Mutations in a minibinder against a Leptospira YdhG-like protein

Target sequence: MTQKKNHFQKFTNQDVAETFADYSPSVREKLFHLRELIFETAKEAQGVGKVEEVLKWGQPSYITPESKSGTTIRIDALKGESKEYAIFFHCQTDLISRFRKLYPKKFRFEGNRSIIFSENTKIPEKELKQCISFALTYHSDKKKKLN

Starting binder sequence: QTLAELNRDFNPIERRIVKAALRRYEARGGKTARASRAAMALLDELFEENGILPSDRNILRGALRDLMKQQ

Folding the sequences together gives this model.
């Protein structure tokens, strides 16, 4: 998968579309890439089904309201001249701590919710899709472990 | 609803600074660009005072903005 594969992921939420339009062009393109990885991962993962894109706290957010399989993923630009952007996981899960253990040298983590990228960082796509998959199946994975 | 969402998504320090900035908005009469700018300026000051990480700041600005719209 070497280019934008699917323009199928049209915006269904106007507030999210407007938020994307307000990003700088270079960061917007990077955030589109993260967005594509989220939808691709959801399509590949079992039991996730439809991902709903909404604006929460001013950030493009990705939820699984039909399957209820996952926790919220968010993406956004970071303020400042660094042209940094990020993917965010729910801070009340153990996801970031798990990702630090699994991929200690692959990502720049910050706090208990954030993986940070600079404009010039090559994204480790396989590892990031695994993180996204863990988030998208977070609750369904817990239910299986209780059995 | 919105209070439950704040509790779900933010830790106690984050909730406190957003609520303090919202009180600044309300104290200035609310519903104006000037009141909004004053609230955001206070929130920015509180980021520094409370050691809020750079990556956590935009979500808190978004929370304040959403709460101000509900006024």
């Amino acid at each position: 998968m070497t280019q934008k594969k699917n323009h199928f992921q049209k915006f269904t939420n106007q507030d999210v579309a407007e938020t994307f339009a307000d990003y700088s062009p270079s960061v917007r393109e990077k955030l589109f890439h993260l967005r594509e990885l989220i939808f691709e991962t959801a399509k590949e993962a079992q039991g996730v089904g439809k991902v709903e894109e909404v604006l929460k706290w001013g950030q493009p957010s990705y939820i699984t309201p039909e399957s209820k399989s996952g926790t919220t993923i968010r993406i956004d630009a970071l303020k400042g001249e660094s042209k940094e952007y990020a993917i965010f996981f729910h801070c009340q899960t153990d996801l970031i701590s798990r990702f630090r253990k699994l991929y200690p040298k692959k990502f720049r983590f910050e706090g208990n919710r954030s993986i940070i990228f600079s404009e010039n960082t090559k994204i480790p796509e396989k590892e990031l899709k695994q993180c996204i998959s863990f988030a998208l199946t977070y609750h369904s994975d817990k239910k299986k472990k209780l059995n | 609803q919105t209070l439950a969402e704040l509790n779900r998504d933010f830790n106690p320090i984050e909730r406190r600074i957003v609520k303090a900035a919202l009180r600044r908005y309300e104290a200035r009469g609310g519903k104006t660009a000037r009141a909004s700018r004053a609230a955001m300026a206070l929130l920015d000051e509180l980021f520094e005072e409370n050691g809020i990480l750079p990556s956590d700041r935009n979500i808190l600005r978004g929370a304040l903005r959403d709460l101000m719209k509900q006024q």

The target is a YdhG-like domain-containing protein from Leptospira, or possibly one domain of it, and the binder is a helical protein of 71 residues. The site spans target strands and loops, including aromatic W57, basic K56, R74, K79 and R113, acidic E110, and the loop from H90 to Q92. All structures and outcomes here are computed predictions, not measurements.

Each trial mutates the template, meaning the best design so far. Mutated positions belong to the binder, and their contact partners to the target.

Trial 1. D9Y, E14Y and R61Q remove three charges. D9 hydrogen-bonds to target W57 and H90 and pairs with R74, E14 pairs with R113, and R61 lies against K79. In this variant, predicted recognition of the target is far poorer. The binder cannot be placed reliably, so its new contacts are unknown. Losing the acidic partners of the target arginines is a plausible cause.

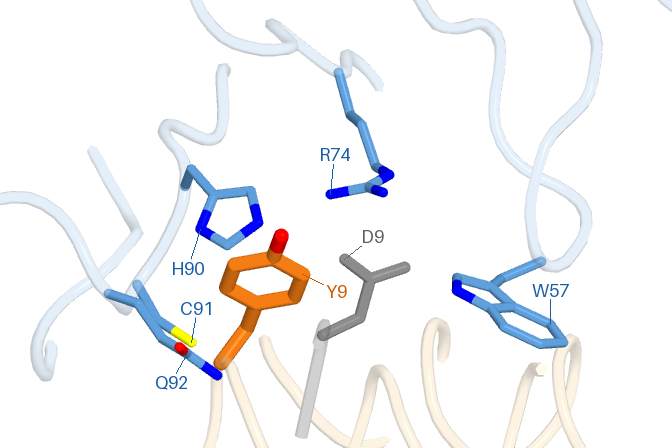
D9Y overlaid on the template pose, with the old side chain gray, the new one orange, and target W57, R74 and H90 blue. These views use one predicted model apiece and draw its polar contacts as dashes; a bond that most other predictions lack is treated as absent in the text.

Trial 2. E5A shortens a residue resting on target W57, and E14K reverses the charge paired with R113. Compared with the template, binding is predicted to be much worse. No dependable complex emerges. A lysine facing target R113 would probably turn attraction into repulsion, although E5A may contribute.

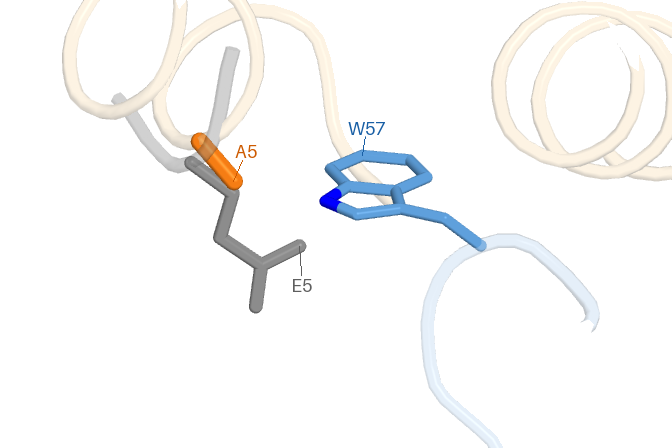
E5A overlaid on the template pose, beside target W57.

Trial 3. L6P, L53V and N58Y alter residues that contact target W57, E110 and the A77 backbone, respectively. With these in place, modeled binding is far weaker than for the template. The binding geometry is uncertain. Proline, which lacks a backbone amide hydrogen, may disrupt helix 1, but its effect is not isolated.

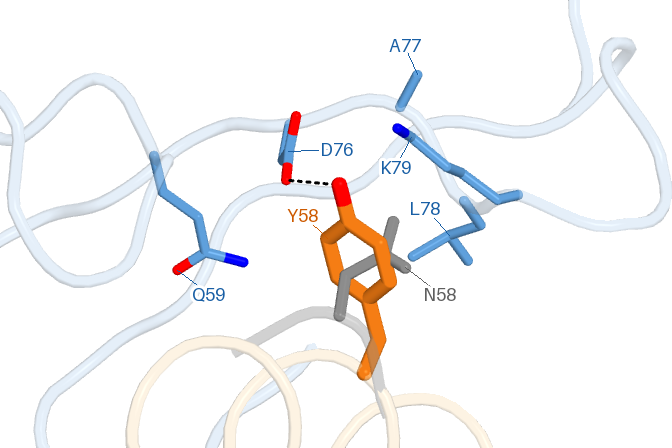
N58Y near target Q59, D76, A77, L78 and K79.

Trial 4. D9Q neutralizes the partner of target R74, while S55D replaces a serine hydrogen-bonded to E110 and S114. Modeling suggests that the pair greatly loosens binding. No trustworthy arrangement is found. Glutamine cannot form a salt bridge, and the new aspartate would likely repel target E110.

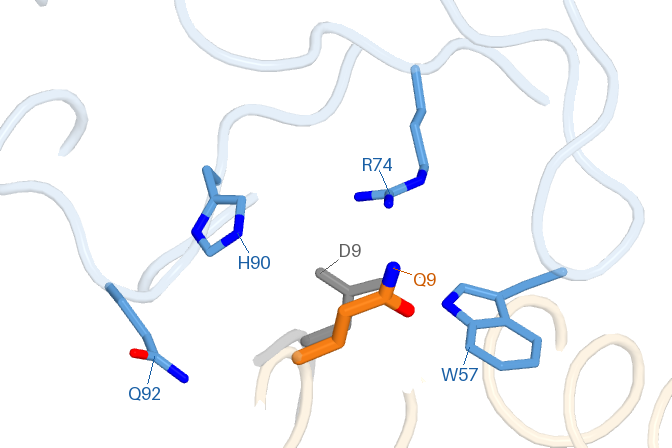
D9Q overlaid on the template pose, among target W57, R74, H90 and Q92.

Trial 5. S55I removes the same hydroxyl, and I59E puts a charge where isoleucine packs against target W57, Q59 and R74. Recognition is expected to be much poorer. The new contacts cannot be assigned, but helix 4 presumably loses both polar anchoring and nonpolar packing.

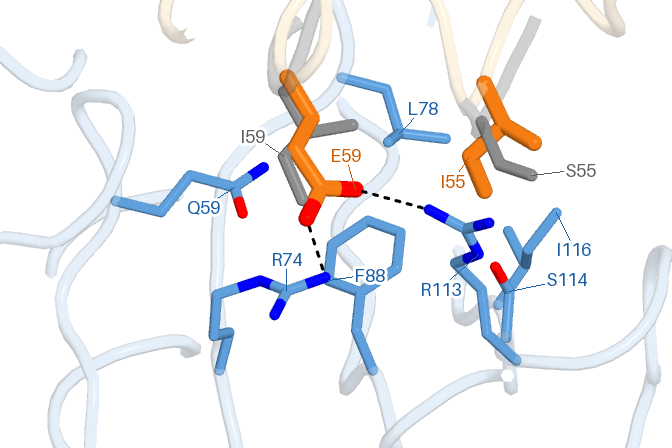
S55I and I59E with target Q59, R74, L78 and S114.

Trial 6. T2Y changes a residue that grazes target W57, while E14Y and D56E change acids paired with R113. Against the template, computed binding is far worse. The model settles on no clear placement. Every E14 replacement so far accompanies a large loss, which suggests that its salt bridge matters, though none is tested alone.

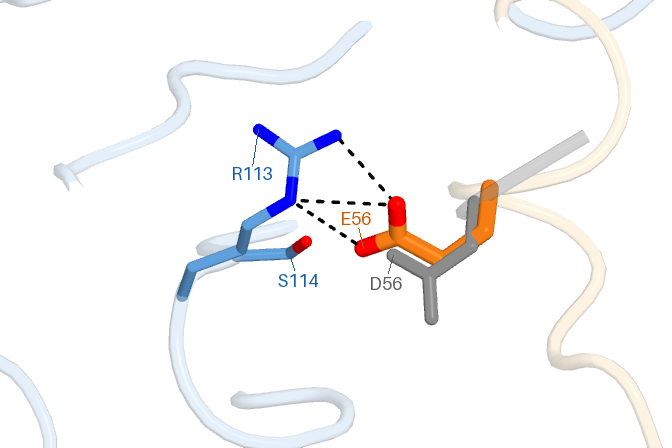
D56E beside target R113 and S114.

Trial 7. D9M replaces the aspartate bonded to target W57, R74 and H90, and P54R replaces a proline just reaching E110. With both in place, predicted binding is much weaker. The interface is unresolved. Methionine cannot reproduce the polar bonds of a carboxylate, which may explain part of the loss.

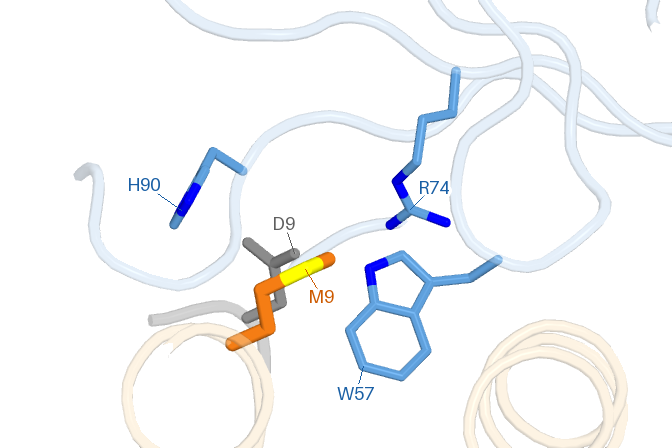
D9M with target W57, R74 and H90.

Trial 8. L53V and P54R change residues beside target E110, and A63I enlarges one lying against W57. The model suggests that the combination loosens binding sharply. It offers no reliable contacts to explain this, although isoleucine might crowd the target tryptophan where alanine fits.

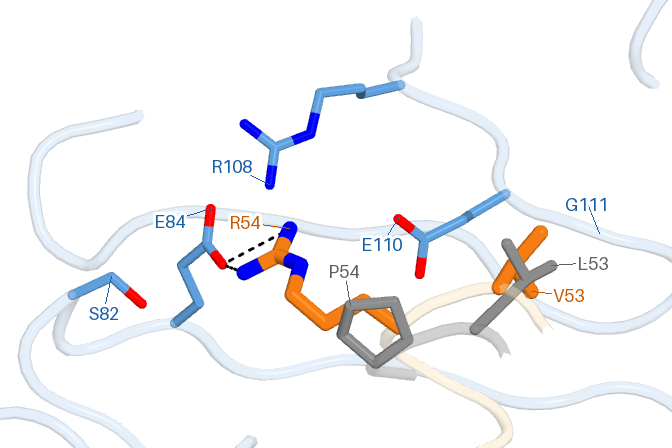
P54R and L53V near target E84, R108, E110 and G111.

Trial 9. The mutations are R8E, N11M and N58T. R8 sits near the like charge of target K56, N11 has no steady partner, and N58 hydrogen-bonds to the A77 backbone. Predicted recognition is better, and the variant becomes the template. The E8 backbone bonds to target H90 and Q92, M11 packs against C91, and T58 makes only light contact. Binder R61 also eases away from target K79. Reduced repulsion and added packing probably help, but no single mutation can be credited.

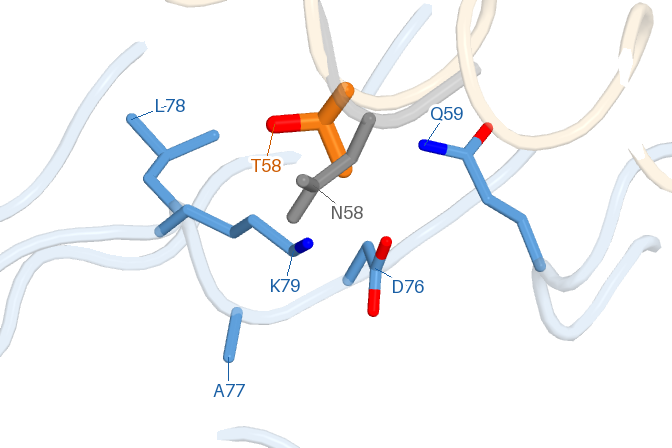
N58T near target Q59, D76, A77, L78 and K79.

Trial 10. E8Q alters a residue whose backbone bonds to target H90 and Q92, while F10L and A63S alter side chains against W57. Relative to the new template, computed binding is worse. Q8 keeps only the Q92 bond, and S63 still meets W57, but L10 does not. Leucine seems a poor substitute for the broad aromatic ring against the tryptophan.

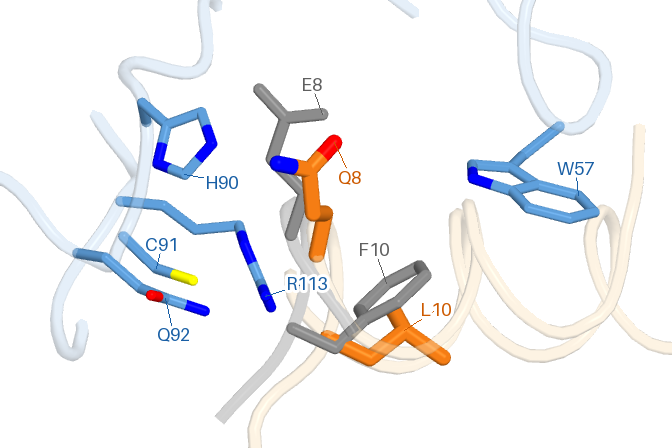
F10L and E8Q with target W57, H90, Q92 and R113.

Trial 11. L6F enlarges a leucine that now only brushes target W57, and A33E changes a helix 3 residue with no steady target contact. With both in place, modeled binding is stronger, and both are carried forward. F6 packs against target W57, and binder D9 regains a hydrogen bond to H90. E33 has no steady partner either, so aromatic packing is the likelier cause, though an effect of the added charge is not excluded.

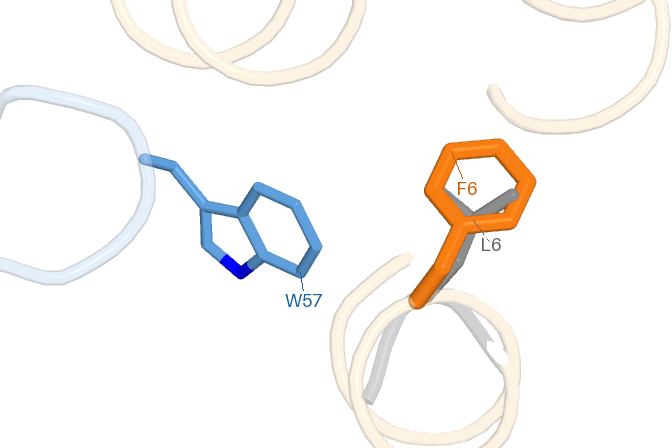
L6F beside target W57.

Trial 12. D56S replaces an acid paired with target R113, and G62A adds a methyl group where glycine skims W57. The modeled complex suggests that the pair loosens binding. S56 hydrogen-bonds to R113 and A62 meets target Q59, while binder I59 loses its packing on W57. New hydrogen bonds from helix 1 apparently fail to offset the lost salt bridge and packing.

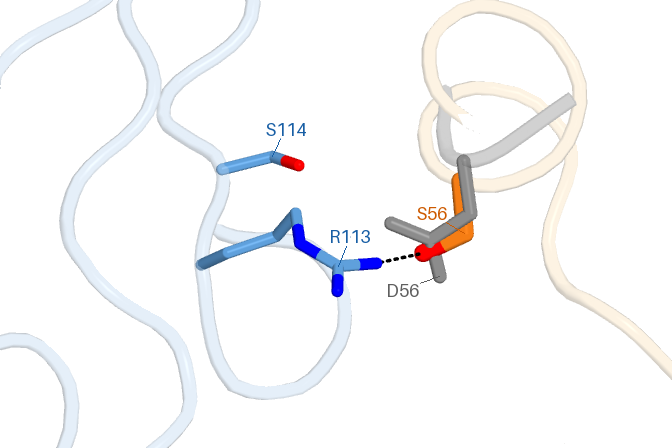
D56S beside target R113 and S114.

Trial 13. L53N changes a residue resting on target E110. S55L replaces the serine that bonds to E110 and S114 and nestles against L78 and I116. Predicted recognition is far poorer. Both positions keep their packing, but L55 makes none of the serine's hydrogen bonds, and binder E5 loses a salt bridge with target K56. Packing alone appears insufficient at position 55.

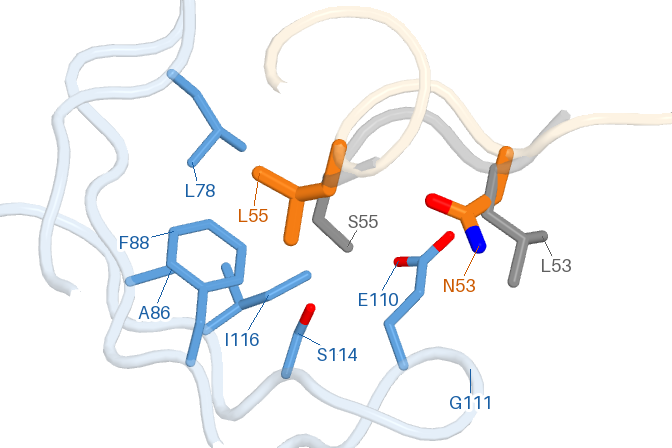
S55L and L53N with target L78, E110, S114 and I116.

Trial 14. R15E reverses a charge in marginal contact with target Q92, and L53R replaces the leucine against E110. Compared with the template, binding is predicted to be much worse. E15 has no steady contact, R53 lies on E110 without forming a salt bridge, and binder E5 again parts from target K56. These modest changes do not readily explain so large a loss.

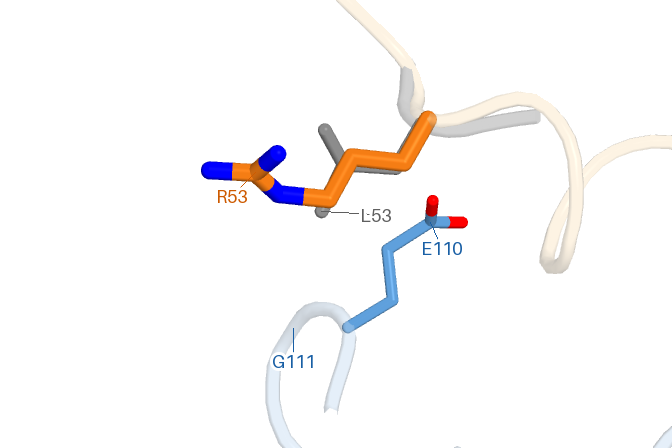
L53R beside target E110 and G111.

Trial 15. S55N enlarges the serine bonded to target E110 and S114, and T58N restores the starting residue at a position lightly touching D76 through K79. With these in place, binding is expected to be weaker. N58 packs against K79. N55 keeps a side-chain bond to E110 but loses the backbone bond, along with its S114 and I116 contacts. The amide is probably too large to reproduce the serine's fit.

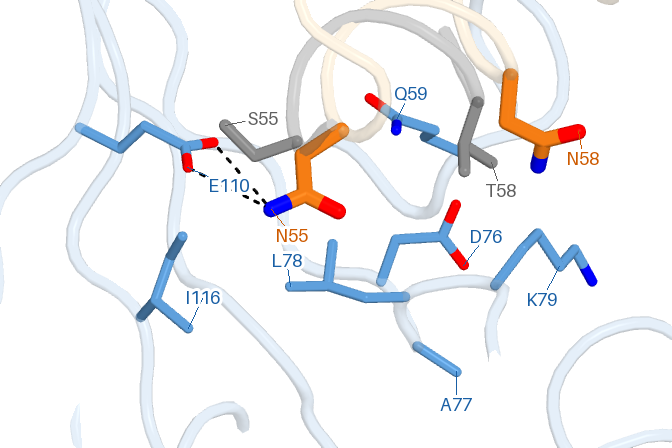
S55N and T58N with target L78, K79, E110 and I116.

Trial 16. R15Q changes a residue that grazes target Q92, while S36R and E45A change helix 3 positions without steady partners. The modeled complex suggests essentially unchanged binding, and the template is retained. None of the new residues engages the target, which likely explains the tolerance. The backbone bond from binder D9 to target R113 disappears, so it seems dispensable.

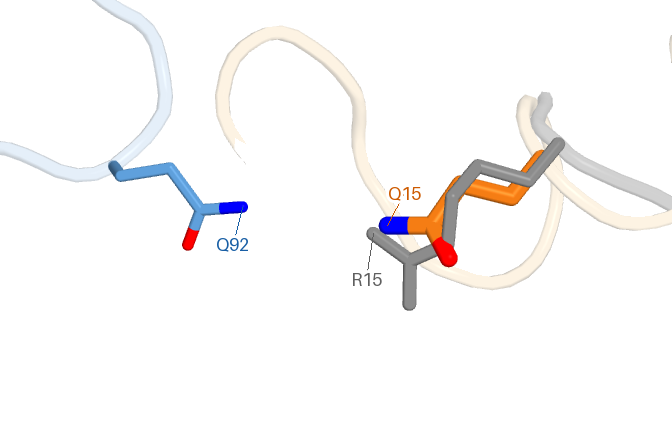
R15Q near target Q92.

Trial 17. M11R, P54R and G62E introduce charges. M11 rests on target C91, while P54 and G62 only just reach E110 and W57, respectively. Predicted recognition is much poorer. R11 keeps the C91 contact. R54 gains a salt bridge with target E84 and a backbone bond to E110, but approaches R108, and E62 lies near target D76. Repulsion between like charges may outweigh the new bonds.

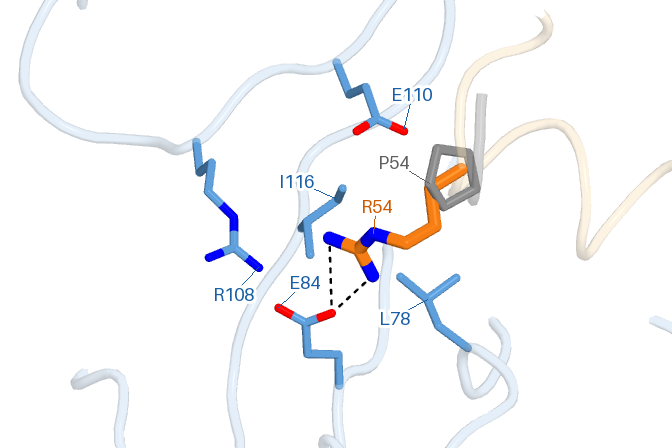
P54R among target L78, E84, R108, E110 and I116.

Trial 18. The mutations are E8D, F10Y and L53W. E8 and F10 bond through their backbones to target Q92, F10 also lies against W57, and L53 rests on E110. Against the template, computed binding is worse. Those contacts persist, W53 also reaches target G111, and Y10 hydrogen-bonds to R74. However, binder D9 loses its R74 salt bridge and I59 its W57 contact. The tyrosine hydroxyl may compete with the aspartate for the arginine.

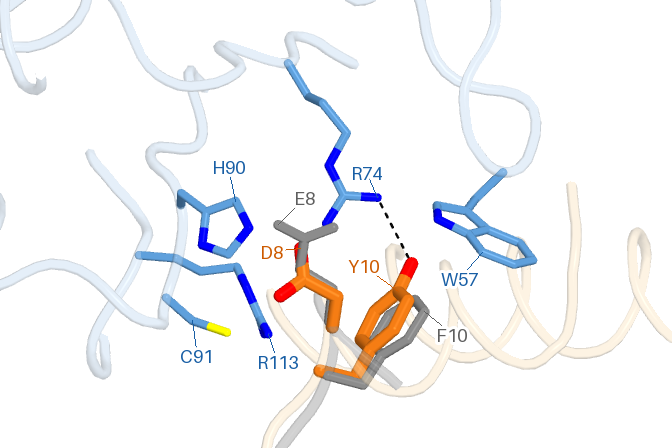
F10Y and E8D with target W57, R74, H90 and R113.

Trial 19. D9Y replaces the aspartate bonded to target W57, R74 and H90, L53R the leucine on E110, and R61E an arginine brushing K79. With all three in place, modeled binding is far weaker. Y9 packs broadly and hydrogen-bonds to target R113 and the F89 backbone, R53 shifts to G111, and E61 pairs with K79. Yet the R74 salt bridge is gone, binder F6 leaves W57, and binder S55 loses part of its hydrogen bonding. The new contacts seem to displace more valuable ones.

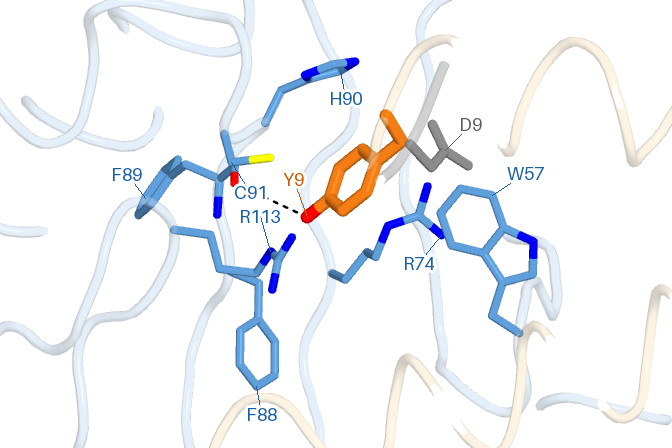
D9Y among target W57, R74, F89, H90 and R113.

The best design is the template from trial 11, carrying L6F, R8E, N11M, A33E and N58T. It is predicted to bind far better than the starting design, and its interface is modeled with confidence.

Final binder sequence: QTLAEFNEDFMPIERRIVKAALRRYEARGGKTERASRAAMALLDELFEENGILPSDRTILRGALRDLMKQQ

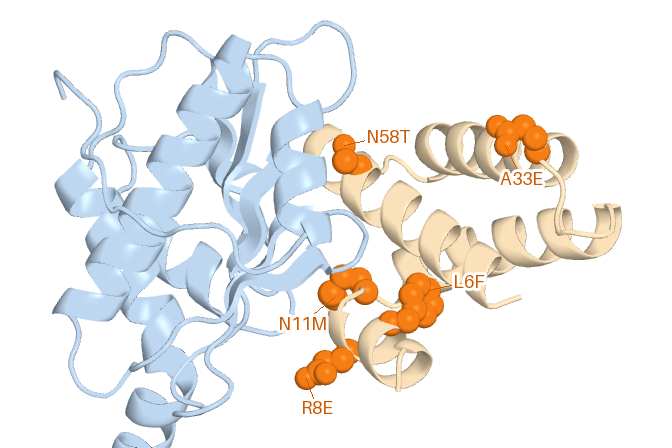
The final complex, with the target pale blue, the binder pale orange, and side chains that differ from the start as orange spheres.

The predictions favor a binder that surrounds target W57 with nonpolar surface: phenylalanines at positions 6 and 10, isoleucine at 59 and a small alanine at 63. Binder M11 against target C91 and binder L53 against target E110 extend the packing. They also favor acids facing the target's basic residues, with binder D9 paired to R74, E14 and D56 to R113, and E5 to K56, and with glutamate in place of arginine at position 8. Position 55 appears best served by serine, which is small enough to fit against target L78 and I116 while hydrogen-bonding to E110 and S114.

Because the mutations come in groups, these preferences remain inferences. The predictions argue against replacing binder D9, E14 or S55, putting proline in helix 1, adding a hydroxyl to F10, or bringing like charges together across the interface. Extra contacts are not expected to help when they cost the central salt bridges, the serine's hydrogen bonds or the packing around target W57.